Q: The target is an NFACT RNA-binding domain-containing protein: MVFYFKARPEDGDYTIFMGIDKHENEELIKYGFPEDIWFHVDKMSSAHVYLRLPKGRTIEDIPEGVLEDCAQLVKANSIQGNKVNDVDVVYTPWQNLKKTASMDVGQVGFHNPRMVRTVKVEKRINDIINQLNRTKVERQPDLKGAFIILVLKLCPPPPLCFPSLLTFSLTSF

The starting nanobody, numbered sequentially along its chain, is: QVQLVESGGGLVQPGRSLRLSCAASGYKVSRGYTAWYRQAPGKQRELVASIDYNGNLEYADSVKGRFTISRDNGKNTVYLQMNSLKPEDTAVYYCNVDGESYWGQGTQVTVSS

The two are predicted to dock like this:
């Protein structure tokens, strides 16, 4: 199971997701998408946060507000990172992550360290974290680019509206 | 779109100094790998100096102690300060960011009496 978030809506419709534990992080490392950007607090144990870019967008296209949302989220969800100010958050395309058989669970390297980037987070910004948490849902990750639907209930438009249902779906039929 | 524009090359006498600049757009030099490479006539392009994503510096052995890579984040610009220039430093100097992803057009440095 994976936590899903929406970045600030003024910068577009960007989905952020995070493994629930180190074992789920292993699945996300293994089954990522080319458009996924991985985020981690540098030089310490950290949550693994991913930004899913729209197809055709690259790491150069990340809006500054979305980048800030991702960096804040990974800091806030890292045990040591949440306790300290002035951390560096590293980020790189999922394809640049290197996982070998000798690495421990949750450990990653890079195929090309020269394609890794950093952004500094001076302090936790609670307004950002609170807005992200309002969008938080837990669902099964889509491991093969197919469909995984975890129903958040949103009421459909009248007249067929029943109690509110939130539905997230990926269609690949 | 990432663009890199080098400047500051020229003809100088041995023992003099030059400062190369690389102005970047579409890539924040504070956030990633930045480097200077050079290519002399008839030779392969070689790394001169780099700053990695951690801020660690790397220099070619032939330039250690004479060249300094730095960056100005406010101007989004990478510099190469080249002191005690030798004729062997004659080359086209290229700015590079993000591994081998993006290159400038190069600036000529000629060290000659």
């Amino acid at each position: 199971m994976v936590f899903y978030f929406k970045a600030r809506p003024e910068d577009g419709d960007y989905t952020i997701f995070m493994g629930i534990d180190k074992h789920e992080n292993e699945e996300l490392i293994k089954y990522g998408f080319p458009e996924d950007i991985w985020f981690h607090v540098d030089k310490m144990s950290s949550a693994h946060v991913y930004l899913r870019l729209p197809k055709g967008r690259t790491i150069e296209d990340i809006p500054e507000g979305v980048l800030e949302d991702c960096a804040q989220l990974v800091k806030a969800n890292s045990i040591q990172g949440n306790k300290v100010n002035d951390v560096d958050v590293v980020y790189t395309p999922w394809q640049n992550l290197k996982k070998t058989a000798s690495m421990d669970v949750g450990q990653v390297g890079f195929h090309n360290p020269r394609m890794v980037r950093t952004v500094k987070v001076e302090k936790r910004i609670n307004d950002i974290i609170n807005q992200l948490n309002r969008t938080k849902v837990e669902r099964q990750p889509d491991l093969k680019g197919a469909f995984i639907i975890l129903v958040l209930k949103l009421c459909p438009p009248p007249p067929l509206c029943f109690p509110s249902l939130l539905t997230f779906s990926l269609t690949s039929f | 779109q990432v663009q890199l524009v080098e400047s500051g090359g020229g003809l100088v006498q041995p023992g003099r100094s030059l400062r190369l600049s690389c102005a970047a757009s579409g890539y924040k030099v504070s956030r990633g790998y930045t480097a200077w490479y050079r290519q002399a006539p008839g030779k392969q392009r070689e790394l001169v100096a780099s700053i990695d994503y951690n801020g660690n510096l790397e220099y070619a052995d032939s330039v250690k102690g004479r060249f300094t890579i730095s960056r100005d984040n406010g101007k989004n610009t990478v510099y190469l300060q080249m002191n005690s220039l030798k004729p062997e430093d004659t080359a086209v100097y290229y700015c590079n960011v993000d591994g081998e992803s993006y290159w400038g057009q190069g600036t000529q440095v000629t060290v000659s009496s």

A: All structures and binding outcomes here are predicted from models of the complex, not measured.

Q: What does R31H/N54R do? The binder's Arg31 forms a salt bridge with target Glu64 and a backbone hydrogen bond with Thr118, while its Asn54 only grazes target Asp42 and Lys43.

A: The variant comes out ahead in the prediction and becomes the parent. His31 gives up the salt bridge but keeps the backbone bond, hydrogen-bonds to target Tyr91 and rests against Thr118 and Val119. Arg54 pairs with Asp42, which may outweigh its closeness to the positive Lys43. Either substitution could account for the gain.

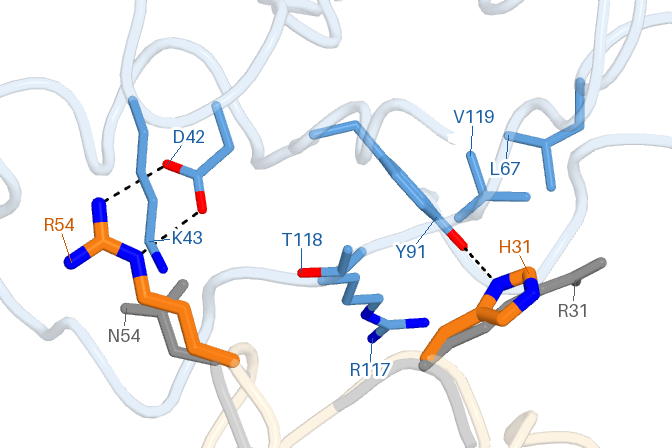
R31H/N54R, with old side chains gray, new ones orange and target residues, including Asp42, Tyr91 and Thr118, blue. In every panel, a dashed line is a polar contact in that particular model; the text follows the consensus of the predictions, so the two can differ.

Q: And Y27L/R54E? The parent's Tyr27 lies against target Arg117, and its Arg54 pairs with Asp42.

A: This is computed to be strongly unfavorable, with no reliable binding mode. Glutamate would probably repel Asp42, and leucine offers Arg117 no aromatic face.

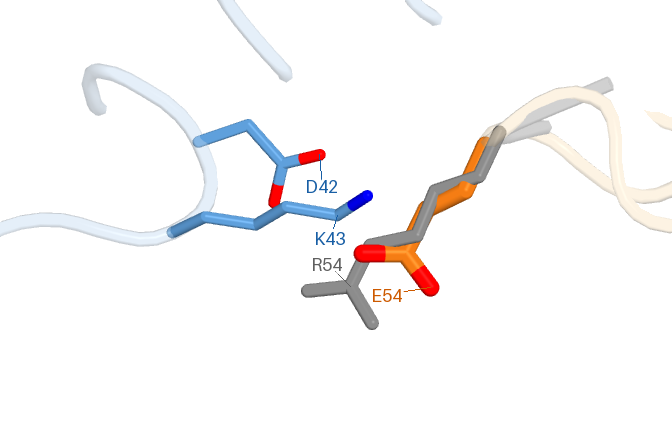
R54E beside target Asp42 and Lys43.

Q: What about K28E/R54P? Binder Lys28 brushes target Glu64 and Leu67, and Arg54 contacts Asp42 and Lys43.

A: It comes out far behind in the prediction, and its placement is uncertain. Glu28 would put an acid near Glu64, while proline cannot form a salt bridge and may distort CDR2.

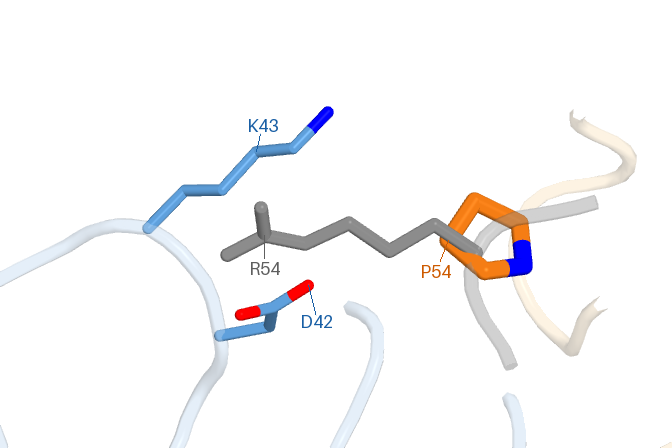
R54P, laid onto the parent's pose, near target Asp42 and Lys43.

Q: Y33L/G99M changes two binder residues that meet target Arg114, Tyr33 through packing and Gly99 through a backbone hydrogen bond. How does it fare?

A: The pair is computed to be highly unfavorable. No convincing complex forms, perhaps because methionine crowds the closely paired backbones or because leucine cannot replace the flat ring.

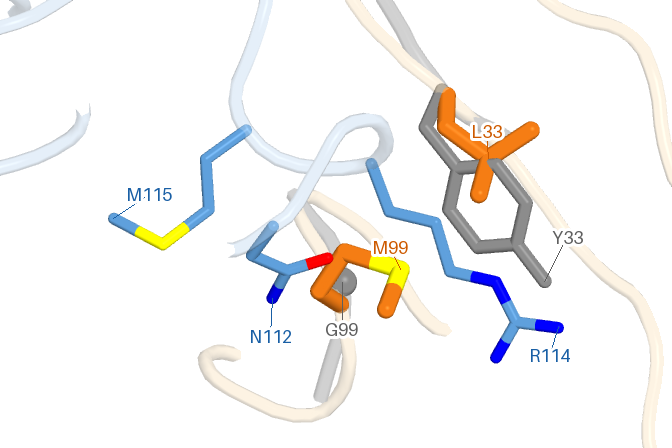
Y33L/G99M, superposed on the parent's pose, with target Asn112, Arg114 and Met115.

Q: What happens with G26T/Y33A? Binder Gly26 skims target Glu60, and Tyr33 leans on Arg114.

A: In the prediction it comes out well behind. Thr26 still hardly reaches Glu60, Ala33 still touches Arg114, and binder Tyr102 loses its hydrogen bond to Glu60. A methyl group probably covers much less of the arginine than a ring does.

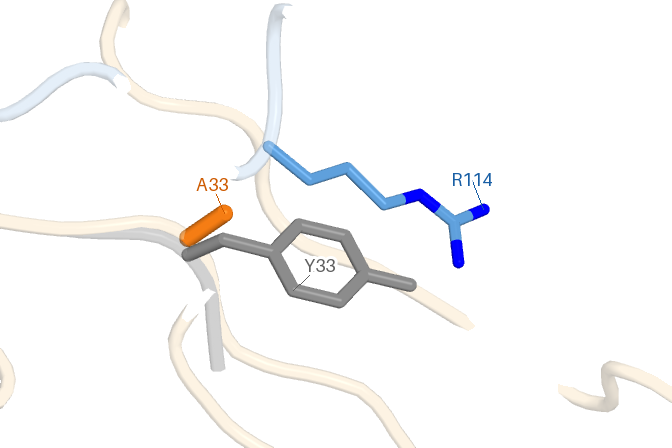
Y33A next to target Arg114.

Q: And G26H/G99Q, replacing the binder glycines that graze Glu60 and bond to Arg114?

A: That is computed to be very unfavorable, leaving no dependable pose. Position 99 may need glycine's small size or backbone freedom, though His26 could also contribute.

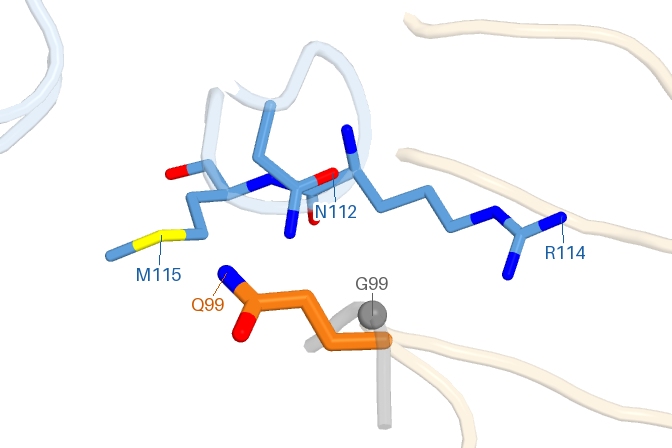
G99Q with target Asn112, Arg114 and Met115.

Q: Y27F/Y33S alters the binder tyrosines lying against target Arg117 and Arg114. What follows?

A: The variant comes out far behind in the prediction and cannot be placed with confidence. Serine removes a whole ring, making it the likelier cause, but the hydroxyl lost at 27 may matter too.

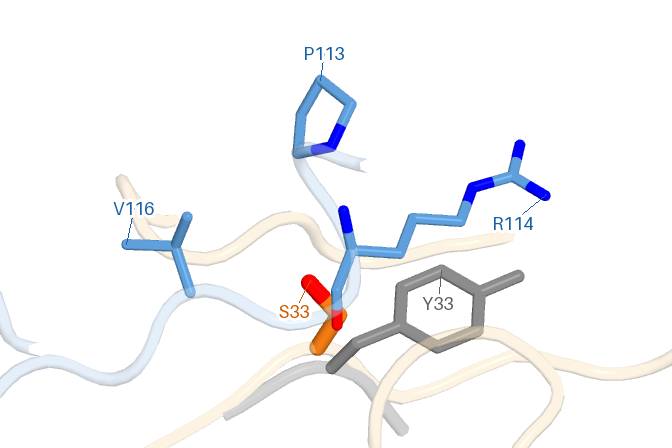
Y33S near target Pro113, Arg114 and Val116.

Q: How about G32T/Y53F? Binder Gly32 lightly touches target Val116 and Arg117. Binder Tyr53 sits against target Val90, Pro113 and Val116, with a backbone hydrogen bond to Thr118.

A: It is computed to be sharply unfavorable, with no trustworthy contacts to read. Phenylalanine should preserve most of the packing, so the branched threonine may be disturbing CDR1, though the effects are not separated.

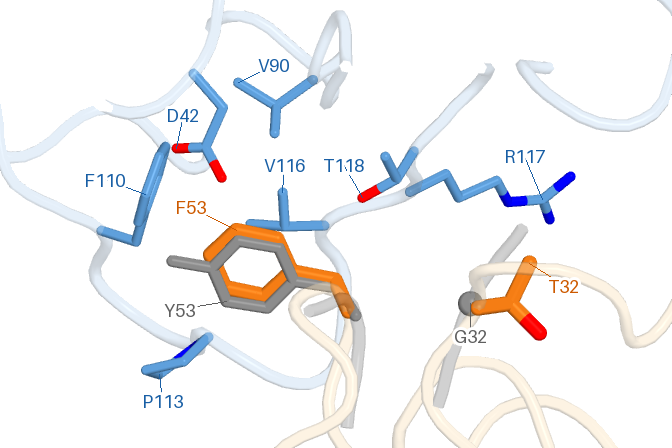
G32T/Y53F among target Val90, Pro113, Val116, Arg117 and Thr118.

Q: Y53V/D98Y changes that same tyrosine along with binder Asp98, which forms a salt bridge with target Arg117, touches Met115 and sits near Glu60. What is the result?

A: It comes out behind by a wide margin in the prediction, without a settled pose. Valine may be too short to cover the hydrophobic patch, and tyrosine too bulky for position 98.

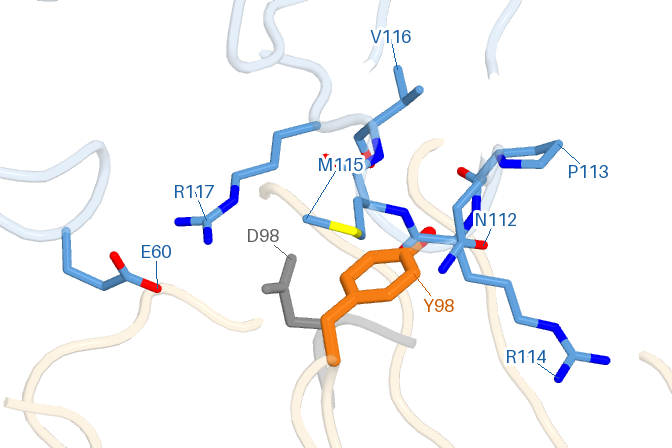
D98Y, laid onto the parent's pose, with target Glu60, Met115 and Arg117.

Q: What of Y27R/R54L, where the parent has a ring on Arg117 and a salt bridge to Asp42?

A: This is computed to be heavily unfavorable, and no clear binding mode emerges. Arg27 would face another positive charge, while leucine has nothing to pair with Asp42.

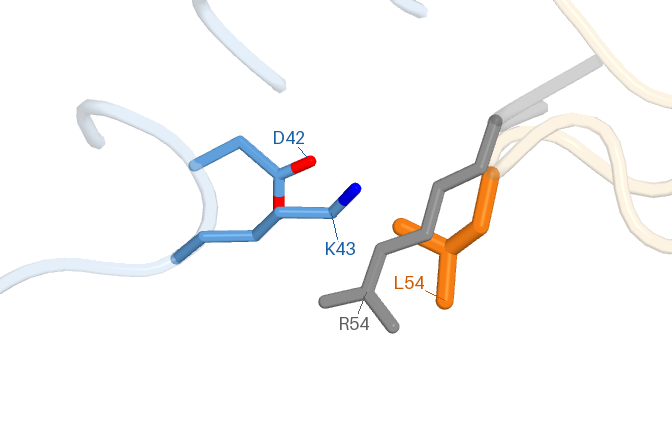
R54L beside target Asp42 and Lys43.

Q: And H31W/G99Q? Binder His31 contacts target Tyr91, Thr118 and Val119, and Gly99 bonds to the target backbone at Arg114.

A: The variant comes out far behind in the prediction, its pose unresolved. Tryptophan may not fit the histidine's site, but G99Q also appears in an earlier large loss and could be enough alone.

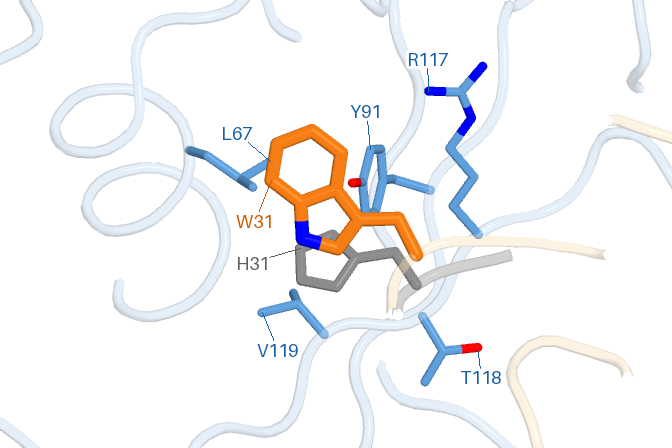
H31W, superposed on the parent's pose, near target Tyr91, Thr118 and Val119.

Q: G32H/G99L replaces the binder glycines next to target Val116 and Arg114. How does that compare?

A: It is computed to be strongly unfavorable. The complex is too uncertain to interpret, but added side chains could plausibly keep the loops from approaching this stretch of target backbone.

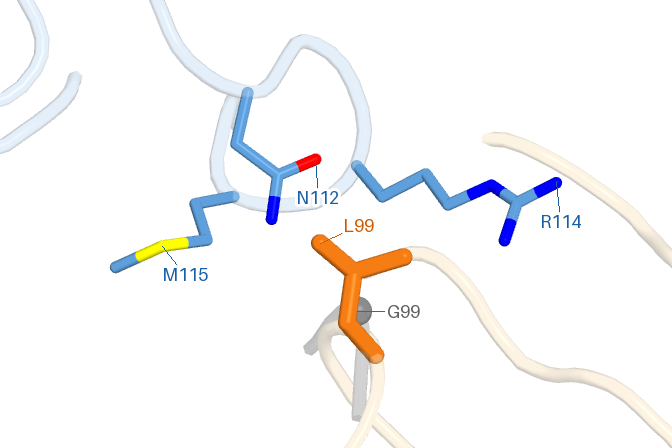
G99L with target Asn112, Arg114 and Met115.

Q: What does K28R/Y33F do? The binder's Lys28 has only glancing contact with Glu64 and Leu67, and its Tyr33 rests on Arg114.

A: The pair is computed to be favorable, and both substitutions pass into the new parent. Arg28 forms a salt bridge with target Glu64, hydrogen-bonds to the Ile62 backbone and lies along Leu67. Phe33 keeps the Arg114 contact, suggesting that the hydroxyl is dispensable. Arginine's reach and extra hydrogen-bond donors may explain the gain, though its effect is not isolated.

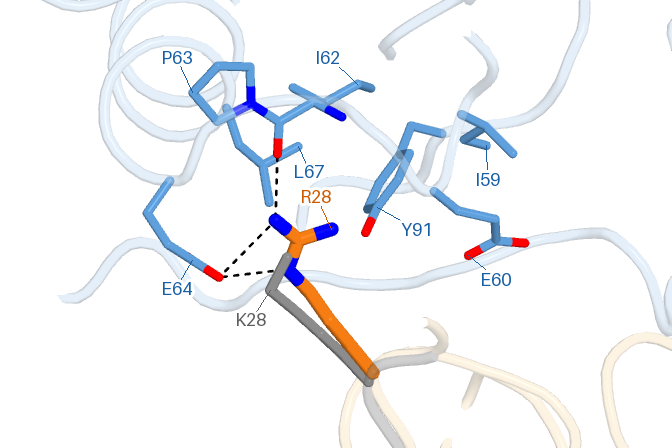
K28R among target Ile62, Glu64 and Leu67.

Q: And G26N/E58S? Binder Gly26 and Glu58 just brush target Glu60 and Arg114, respectively.

A: This one comes out behind in the prediction. Asn26 adds no firm contact, Ser58 has no consistent partner, and binder Asp98 loses its packing against Met115. Removing an acid near Arg114 may cost some electrostatic attraction.

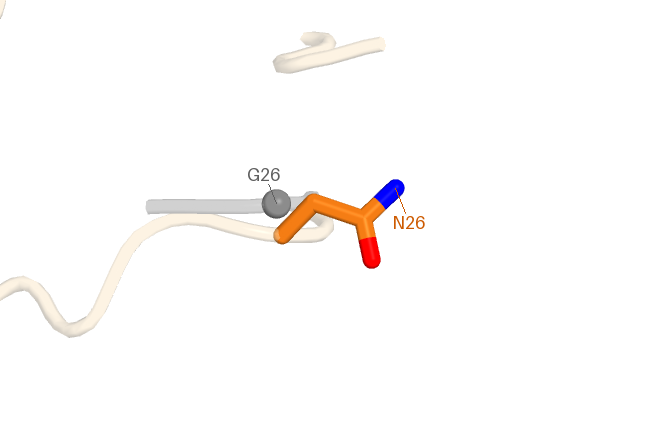
G26N, with no target residue close enough to be drawn.

Q: How does Y27E/R54K fare, at the binder residues contacting Arg117 and Asp42?

A: It is computed to be very unfavorable, with no credible pose. Lysine keeps the positive charge and glutamate might have paired with Arg117, so side-chain shape probably matters at one or both sites.

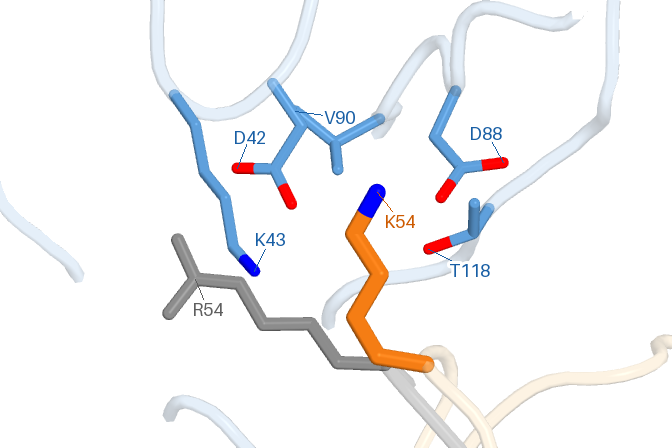
R54K, laid onto the parent's pose, near target Asp42, Lys43 and Asp88.

Q: What about G26R/D98N? Binder Gly26 skims Glu60, while Asp98 pairs with Arg117 and touches Met115 but lies near the like-charged Glu60.

A: The variant comes out ahead in the prediction and becomes the parent. Arg26 gains a salt bridge to target Asp61. Asn98 keeps the Met115 contact and hydrogen-bonds to Arg117 without carrying a negative charge near Glu60. Both substitutions plausibly suit this acidic patch.

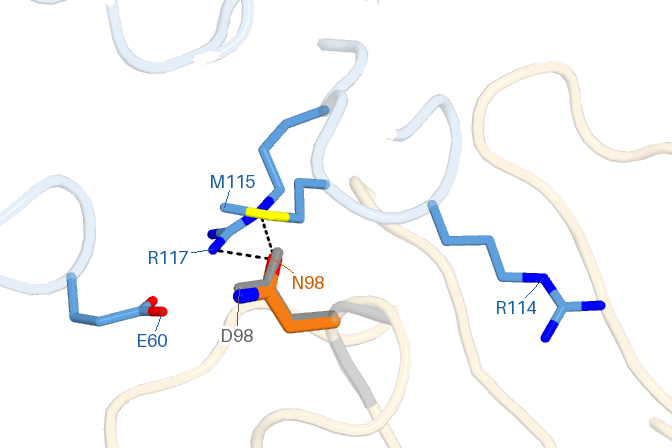
D98N with target Glu60, Arg114, Met115 and Arg117.

Q: And Y27F/N98H? The parent's Tyr27 and Asn98 both contact target Arg117, and Asn98 also touches Met115.

A: It is computed to be highly unfavorable. The nanobody shifts on the target, and neither new residue holds a steady contact. Losing the hydroxyl, enlarging residue 98, or both may upset the fit around Arg117.

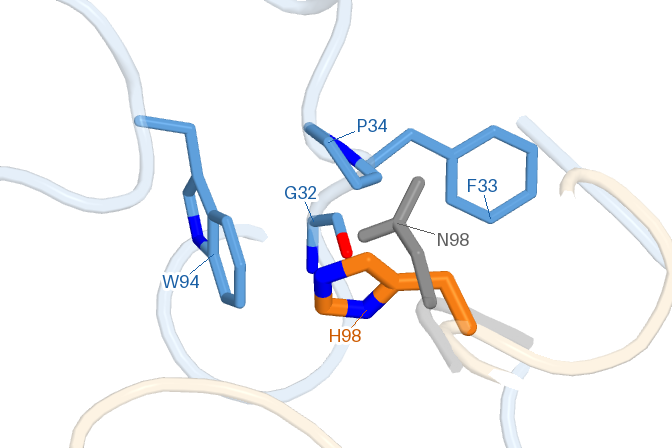
N98H, with the parent overlaid on the variant's pose, and target Gly32, Phe33, Pro34 and Trp94.

Q: Which design is best overall?

A: G26R/K28R/R31H/Y33F/N54R/D98N, which comes out far ahead of the start in the prediction and has a confidently modeled interface. Its sequence is: QVQLVESGGGLVQPGRSLRLSCAASRYRVSHGFTAWYRQAPGKQRELVASIDYRGNLEYADSVKGRFTISRDNGKNTVYLQMNSLKPEDTAVYYCNVNGESYWGQGTQVTVSS

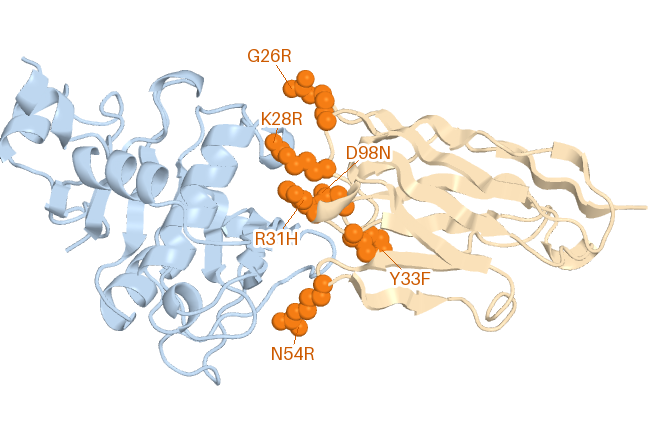
The whole final complex, with the target pale blue, the binder pale orange and side chains that differ from the start as orange spheres.

Q: What does this target want from a binder?

A: The predictions favor arginines at binder positions 26, 28 and 54, facing target Asp61, Glu64 and Asp42, and a small neutral amide at 98, between target Glu60 and Arg117. They also favor flat rings along the target's Pro113 to Val119 stretch: binder Tyr27 on Arg117, phenylalanine or tyrosine at 33 on Arg114, and Tyr53 on the patch around Val116. Binder His31 and Gly99 bond backbone to backbone with that stretch, and His31 also reaches target Tyr91.

Because substitutions come in pairs, rules for single positions remain inferences. Still, the predictions disfavor variants that add side chains at binder 32 or 99, remove the ring at 33, replace Tyr27, Tyr53 or Arg54, enlarge residue 98, or point acids at the target's own acids.